# Tuning a minibinder against XisI

The target was XisI, a small protein from cyanobacteria (Cyanophyceae); the sequence used may cover only one domain. The binding site was formed by two stretches of its chain, each running from a strand through a loop into a helix. One was rich in acidic residues and glycines, while the other offered histidines and nonpolar side chains.

Target sequence: MDTMMFYQNTVEKILKDYAEIPYSYGDIRQYVIVDAERTHFLLFNEGWNGKKRVHGVVTHVEIRDSKLWIHFDGTEDGITDELVTAGISKENIVLAFHPPQVRQHTGYAIA

Starting binder, a helical design of 64 residues: GPDYDLAGATADELYEVARTEKDPDIAENIRYIGEVLETRYGEKYPDTNKTILENLQKLVEAEQ

Computed backbone of the complex, before any changes:
Amino acid sequence: MDTMMFYQNTVEKILKDYAEIPYSYGDIRQYVIVDAERTHFLLFNEGWNGKKRVHGVVTHVEIRDSKLWIHFDGTEDGITDELVTAGISKENIVLAFHPPQVRQHTGYAIA
Amino acid sequence: GPDYDLAGATADELYEVARTEKDPDIAENIRYIGEVLETRYGEKYPDTNKTILENLQKLVEAEQ
């Protein structure tokens, strides 16, 4: 399996596993949105908690330059430990929710 | 070097350290992490936040 396909399958599986976890409140569904080129993966939630509209991106991962760019991560514990456990090294993960000058201090890739 | 441990500091302590730090890039990074600790990212990535602060402390100590 080439690296691109490995990243695509790993990210999609992790996000789909999160999407199967039911909310304890409201009428909320979660699902994964993937673009046509399979380089952007979004975990989305949508529904209602009473009269409150629930709608938003929970996690956004982009595969770019042979690395995983985590643009936003609203999961409870973050997804990086699961990515590393699946065999993706920290040097191929970018914490893109931090500015570049901070990324040099994270132990993950800068870019 | 400083007598404090940035990795164990509260957000308010980091803001005070940033206020007195003479290197503006280091000060900005310390202040930014103080802001991160007040968000949901402060709880999600505790080991990463600690690593950032340990590295910033090394930069502060190198100013001596």
């Amino acid at each position: 399996m080439d690296t691109m396909m490995f990243y695509q399958n790993t990210v999609e599986k992790i996000l789909k596993d999160y999407a199967e976890i039911p909310y304890s409140y409201g009428d909320i569904r979660q699902y994964v949105i993937v673009d046509a080129e399979r380089t952007h993966f979004l975990l989305f939630n949508e529904g209602w908690n009473g009269k409150k509209r629930v709608h938003g991106v929970v996690t956004h991962v982009e595969i770019r330059d042979s690395k995983l760019w985590i643009h936003f991560d609203g999961t409870e514990d973050g997804i990086t430990d699961e990515l590393v456990t699946a065999g993706i090294s920290k040097e191929n993960i970018v914490l893109a929710f931090h500015p570049p000058q901070v990324r040099q201090h994270t132990g993950y890739a800068i870019a | 070097g400083p007598d404090y441990d940035l990795a164990g500091a509260t957000a308010d302590e980091l803001y005070e350290v940033a206020r007195t730090e003479k290197d503006p890039d280091i000060a900005e990074n310390i202040r930014y992490i103080g802001e991160v600790l007040e968000t949901r990212y402060g709880e999600k990535y505790p080991d990463t936040n600690k690593t950032i602060l340990e590295n910033l402390q090394k930069l502060v100590e190198a100013e001596q």

All structures and shifts in binding described here came from computer evaluation of predicted complexes, and none was measured.

In the starting complex, Y32 and V36 on binder helix 2 lay against target H98. Binder helix 3 spanned both stretches, with Y41, K44 and Y45 around the loop following target D73, and T48, I52, N55 and L56 around target H105 and T106. Each mutant was made from the best design so far, called the template. The changed positions always belong to the binder.

## The rim, from target D73 to H98 and H105

The first mutant combined N to F at position 29 with Y to H at position 41. N29 had only grazed target Q101, V102 and H105, whereas Y41 had hydrogen bonded to the backbone of target D73 and rested on D73 and F97. The pair was predicted to be damaging. No reliable binding pose emerged. A shorter histidine may have failed to reach the backbone as tyrosine did, although the added bulk at position 29 could also have contributed.

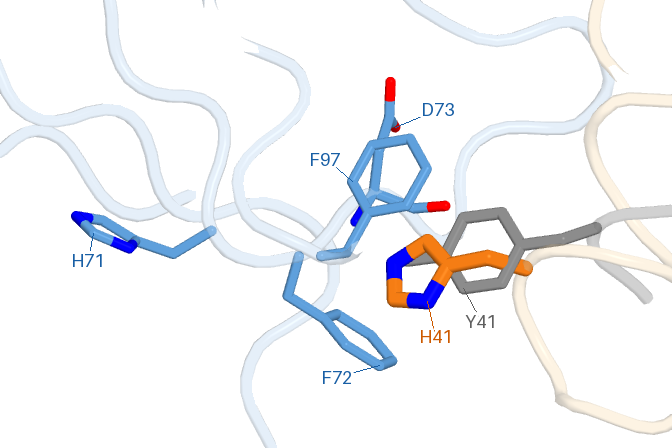
Y to H at position 41 near target H71, F72, D73 and F97, with the old side chain in gray, the new one in orange and target residues in blue. Each close-up shows one of several predicted models, with close polar atoms joined by dashes; the description keeps to bonds found in a majority of the models.

Next came R to Y at position 40 and T to Y at position 51, both on helix 3. R40 had made no consistent contact, and T51 had brushed target H105, T106 and G107. This mutant ranked lower than the template. Its placement on the target was uncertain. A large ring at position 51 might have crowded the target surface, but neither change was tested alone.

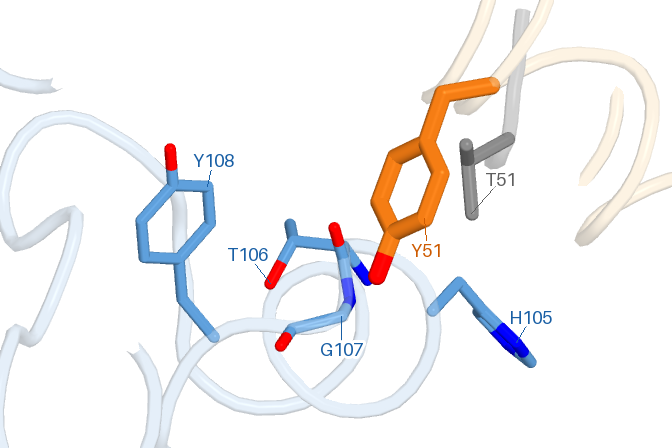
T to Y at position 51, with the mutant laid onto the template's pose beside target H105, T106, G107 and Y108.

L to E at position 56 replaced a helix 3 leucine that had leaned against target H105. Predicted affinity was lower. The complex could not be modelled with confidence, so the new contacts were unknown. Glutamate can pair with histidine, but the result suggested that this spot was better served by a nonpolar surface against the ring.

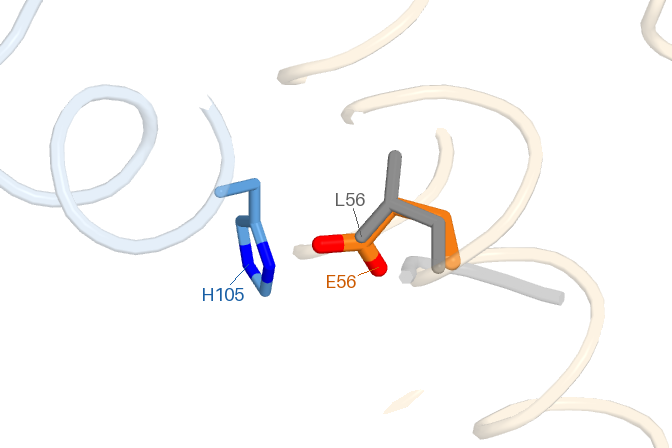
L to E at position 56, next to target H105.

On helix 2, Y to H at position 32 altered a residue that had hydrogen bonded to target H98 and covered H98, P99 and V102. The change was predicted to be damaging, leaving the starting design as the template. No dependable pose was found. Histidine is also aromatic and polar, but its smaller ring probably could not cover this patch and reach the same hydrogen bond partner.

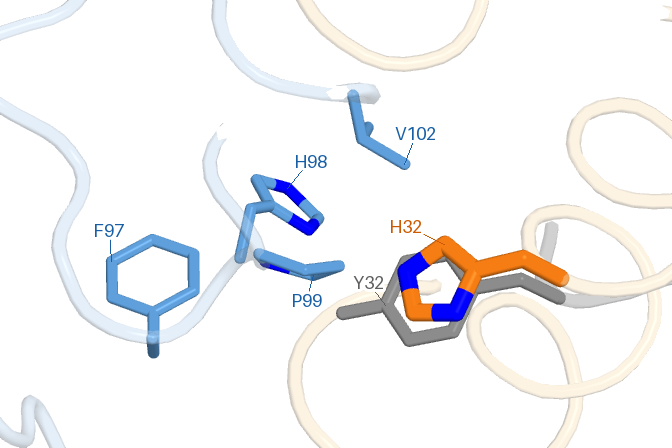
Y to H at position 32 among target F97, H98, P99 and V102.

## Along the target helix from Q101 to T106

T to V at position 48 exchanged a hydroxyl for a methyl group in the middle of helix 3, where the threonine had touched target T106. The mutant ranked higher and became the template. Valine kept the T106 contact and also reached target L95 and Y108. Because the two side chains have nearly the same shape, the likely benefit was chemical: a methyl group could settle against nonpolar neighbours without the cost of stripping water from a hydroxyl.

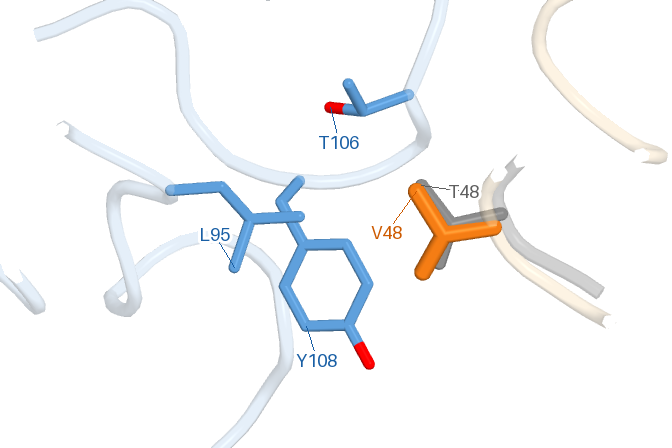
T to V at position 48, with target L95, T106 and Y108.

The following mutant carried N to T at position 29 and L to N at position 59. N29 had lain just within reach of target Q101, V102 and H105, and L59 had skimmed H105. Predicted affinity was lower than the template's. T29 still brushed V102 and H105, and N59 still brushed H105, so the contacts explained little. Asparagine favors helices less than leucine does, which offered one possible cause.

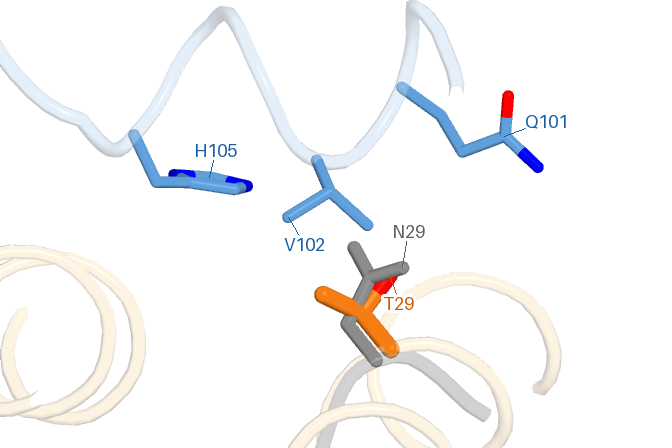
N to T at position 29 near target Q101, V102 and H105.

Helix 2 then received I to M at position 33 and E to R at position 35. I33 had made glancing contact with target V102, and E35 had no regular partner on the target. Together they were predicted to be advantageous, and both were carried forward. The contacts did not show why, since M33 only grazed V102 and R35 stayed free of the target. A more positive binder may have suited the acidic site, or methionine may have fitted better between the binder's helices.

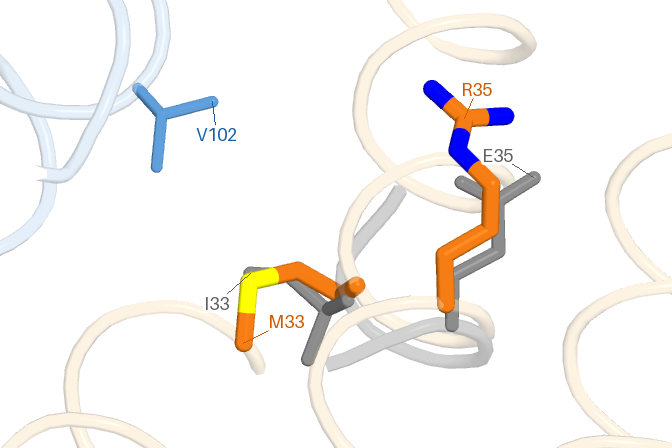
I to M at position 33 and E to R at position 35, shown with target V102.

## Helix 3 across both halves of the site

P to A at position 46 changed a residue with no lasting target contact. Predicted affinity was higher, and the alanine joined the template. A46 did not engage the target either, but nearby binder K44 gained a hydrogen bond to the backbone of target D73. Proline lacks the amide hydrogen used in helical hydrogen bonding and restricts the backbone, so removing it may have let this segment sit better against the target.

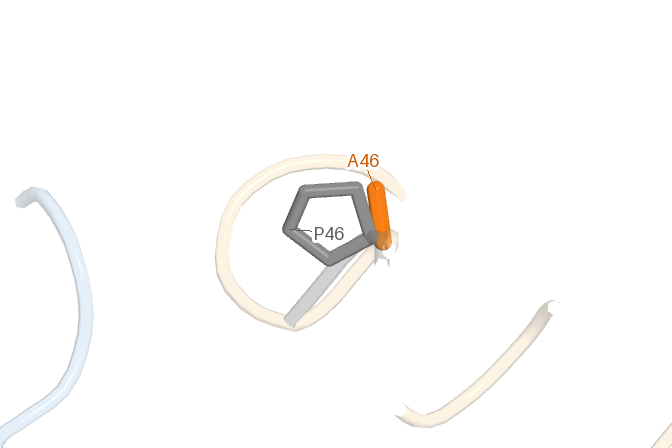
P to A at position 46, with no target residue close enough to be drawn.

Y to F at position 41 was paired with N to W at position 55. Y41 had rested on target D73 and F97 and bonded to the D73 backbone, while N55 had touched target H105 and bonded to its backbone. The mutant ranked far lower. It had no trustworthy pose. Phenylalanine lacks the hydroxyl and tryptophan is much bulkier than asparagine, so backbone hydrogen bonds were plausibly lost at both ends of the site, though the share of each change was unknown.

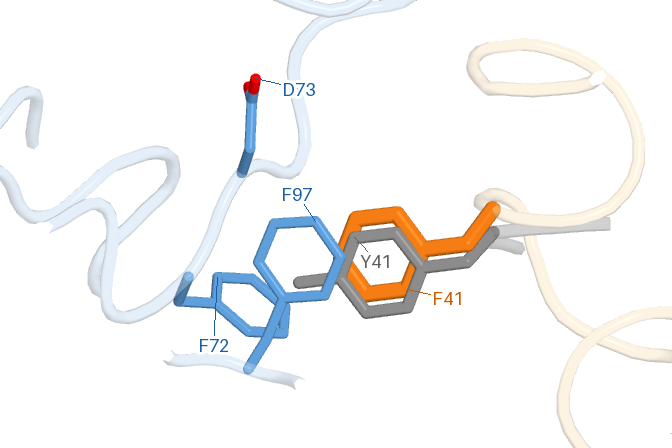
Y to F at position 41 beside target F72, D73 and F97.

Y to F at position 45 was made alone. The tyrosine had hydrogen bonded to target D73 and nestled against D73, G78, T80 and F97. This was predicted to be severely damaging. F45 still touched D73, G78 and F97, but the hydrogen bond and the T80 contact disappeared. Binder R40 also left target F72, and binder K44 traded a hydrogen bond to the target G74 backbone for contacts with E76 and G78. Since only a hydroxyl had been removed, its bond to the aspartate was probably a main anchor that also positioned the neighbouring side chains.

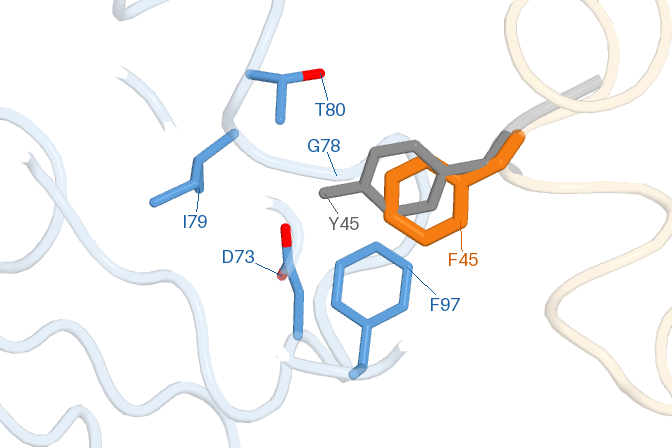
Y to F at position 45 among target D73, G78, I79, T80 and F97.

Another mutant joined T to Q at position 51 with N to Y at position 55. T51 had lightly touched target H105, T106 and G107, and N55 had held the H105 backbone through a hydrogen bond. Predicted affinity was much lower. No convincing arrangement of the complex was found. Both mutants with an aromatic residue at position 55 thus fared very poorly, hinting that a compact polar side chain suited that spot, but each had carried a second change.

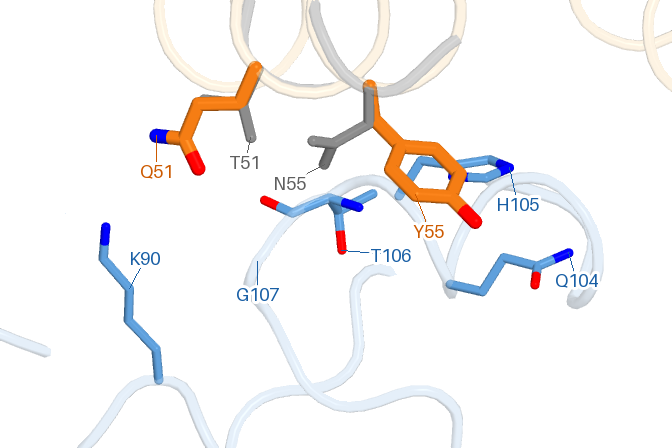
N to Y at position 55 and T to Q at position 51, laid onto the template's pose near target K90, Q104, H105, T106 and G107.

## Helix 1 and the surface from target L95 to T106

T to K at position 20 came with V to T at position 48. T20, on helix 1, had no steady contact, while V48 in this template lay against target L95 and T106. The combination ranked lower. K20 remained off the target, and T48 touched T106 but lost L95. This mirrored the earlier single change at position 48 and supported a preference for a nonpolar group there, although an effect of the lysine could not be excluded.

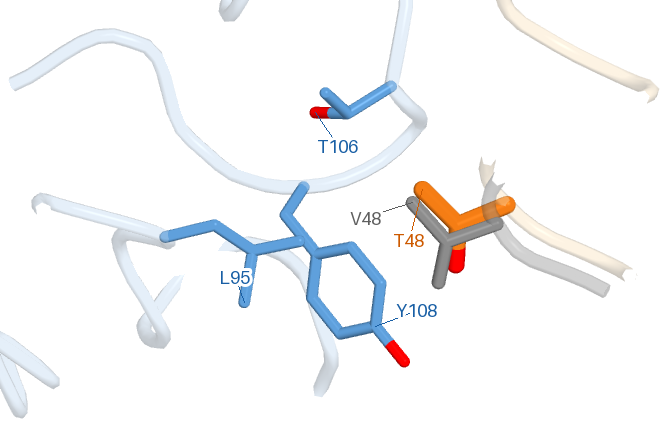
V to T at position 48, with target L95, T106 and Y108.

A to S at position 11 affected another helix 1 residue outside the interface. It was predicted to be tolerated, ranking about level with the template, and was not kept. Serine made no consistent target contact. Elsewhere, binder Y32 gained a hydrogen bond to the backbone of target F97 and binder K44 touched target E76, so extra modelled contacts did not necessarily mean a better design.

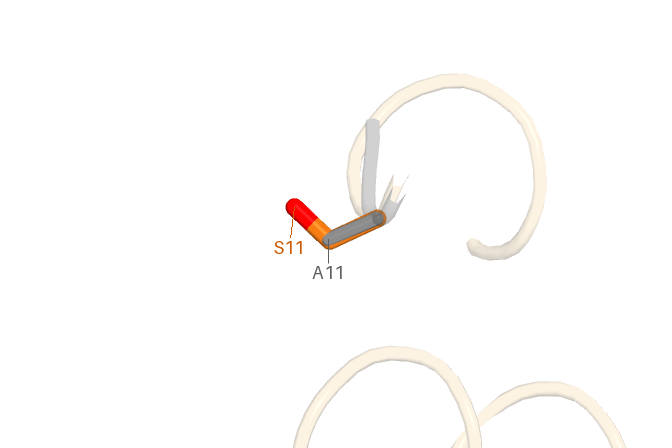
A to S at position 11, where no target residue lies near enough to be shown.

N to L at position 29 replaced the asparagine at the fringe of target Q101, V102 and H105. Predicted affinity was essentially unchanged, and the template kept N29. Leucine made firmer contact with Q101, while binder K44 lost its hydrogen bond to the target G74 backbone. These effects may have offset each other, or nonpolar contact with a glutamine at the rim may have been worth little.

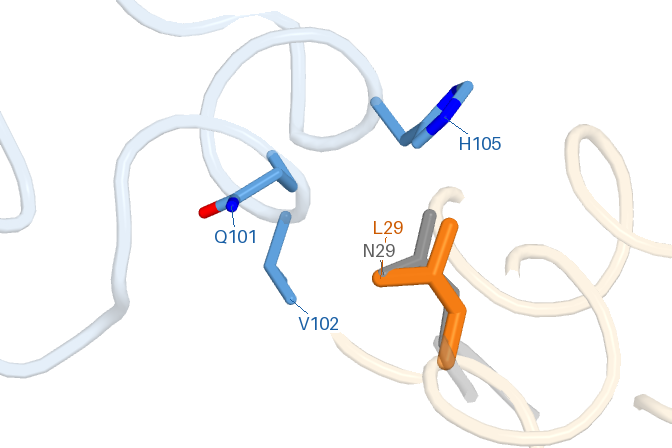
N to L at position 29 near target Q101, V102 and H105.

## The acidic loop and target H98

R to I at position 40 was combined with Y to S at position 45. In this template R40 rested on target F72, and Y45 bonded to target D73 while contacting D73, G78, T80 and F97. The pair was predicted to be highly damaging. The binder could no longer be placed reliably. Serine has a hydroxyl but lacks tyrosine's reach and ring, so it likely lost both the bond and the packing. The isoleucine's part could not be separated.

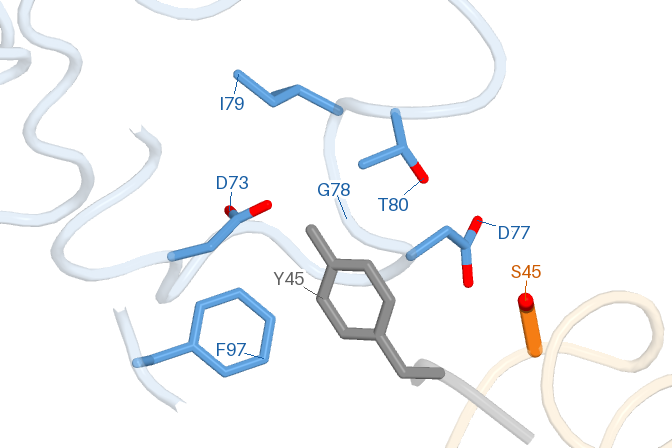
Y to S at position 45, with the mutant laid onto the template's pose among target D73, D77, G78, I79, T80 and F97.

R to S at position 40 was then tried with E to R at position 43. R40 had lain against target F72, and E43 had no stable target contact. This mutant ranked higher, and both changes entered the template. S40 gave up the F72 contact, but R43 formed a salt bridge with target D77 and a hydrogen bond to the backbone of target E76. Binder Y32 also gained a bond to the target F97 backbone, while binder K44 lost its bond to the G74 backbone. Replacing a negative charge with a positive one beside the acidic loop was the most plausible benefit, though no mutant isolated it.

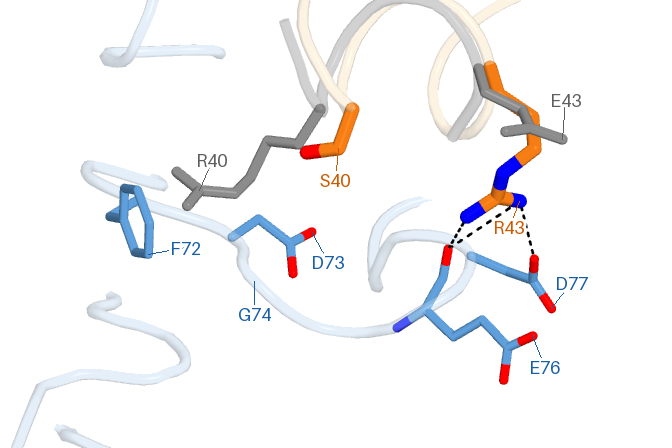
R to S at position 40 and E to R at position 43, with target F72, D73, G74, E76 and D77.

Back on helix 2, M to A at position 33 accompanied V to S at position 36. M33 had grazed target V102, and V36 had pressed against target H98. Predicted affinity was far lower. A33 lost regular contact with the target, S36 only skimmed H98, and binder Y32 lost its bond to the F97 backbone. New contacts from binder V48 to target Y108 and from binder T51 to target T106 did not compensate. Shrinking both side chains probably removed nonpolar support around H98 and loosened the seating of helix 2.

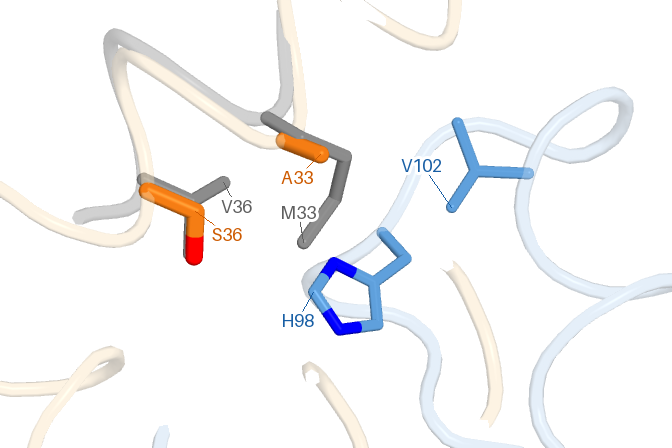
V to S at position 36 and M to A at position 33, beside target H98 and V102.

## The interface as a whole

The best design was the template carrying M33, R35, S40, R43, A46 and V48. It ranked far higher than the starting design, and its interface was predicted with confidence.

Final binder sequence: GPDYDLAGATADELYEVARTEKDPDIAENIRYMGRVLETSYGRKYADVNKTILENLQKLVEAEQ

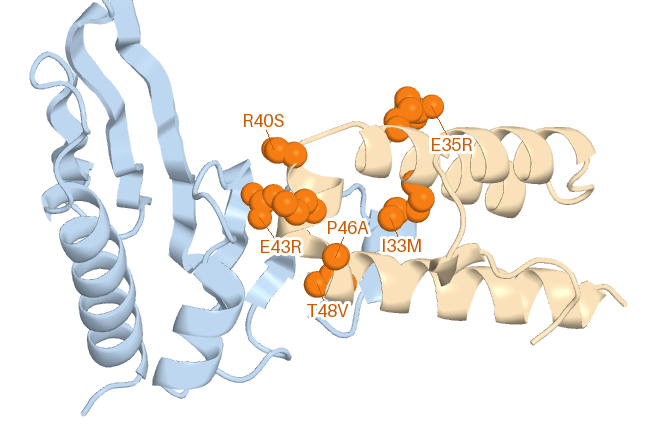
The whole final complex, with the target in pale blue, the binder in pale orange and the side chains that differ from the start as orange spheres.

On the acidic half of the site, the predictions favored tyrosines and positive charge. The clearest requirement was binder Y45, with its hydroxyl on target D73 and its ring against F97. Beside it, binder Y41 and K44 bonded to the target backbone, and R43 paired with target D77. Alanine was preferred to proline at position 46, even without a target contact.

On the other half, they favored nonpolar packing edged with hydrogen bonds. That meant valine at position 48 against target L95 and T106, leucine at 56 against H105, and tyrosine at 32 over H98, P99 and V102. Binder I52 also packed here but was never varied. Support for a small amide at 55 and for nonpolar bulk at 33 and 36 came only from paired changes.

The predictions argued against shortening the interface tyrosines or removing their hydroxyls, and against polar replacements at 48 or 56. More tentatively, they disfavored large side chains at 51 and 55 and small ones at 33 and 36.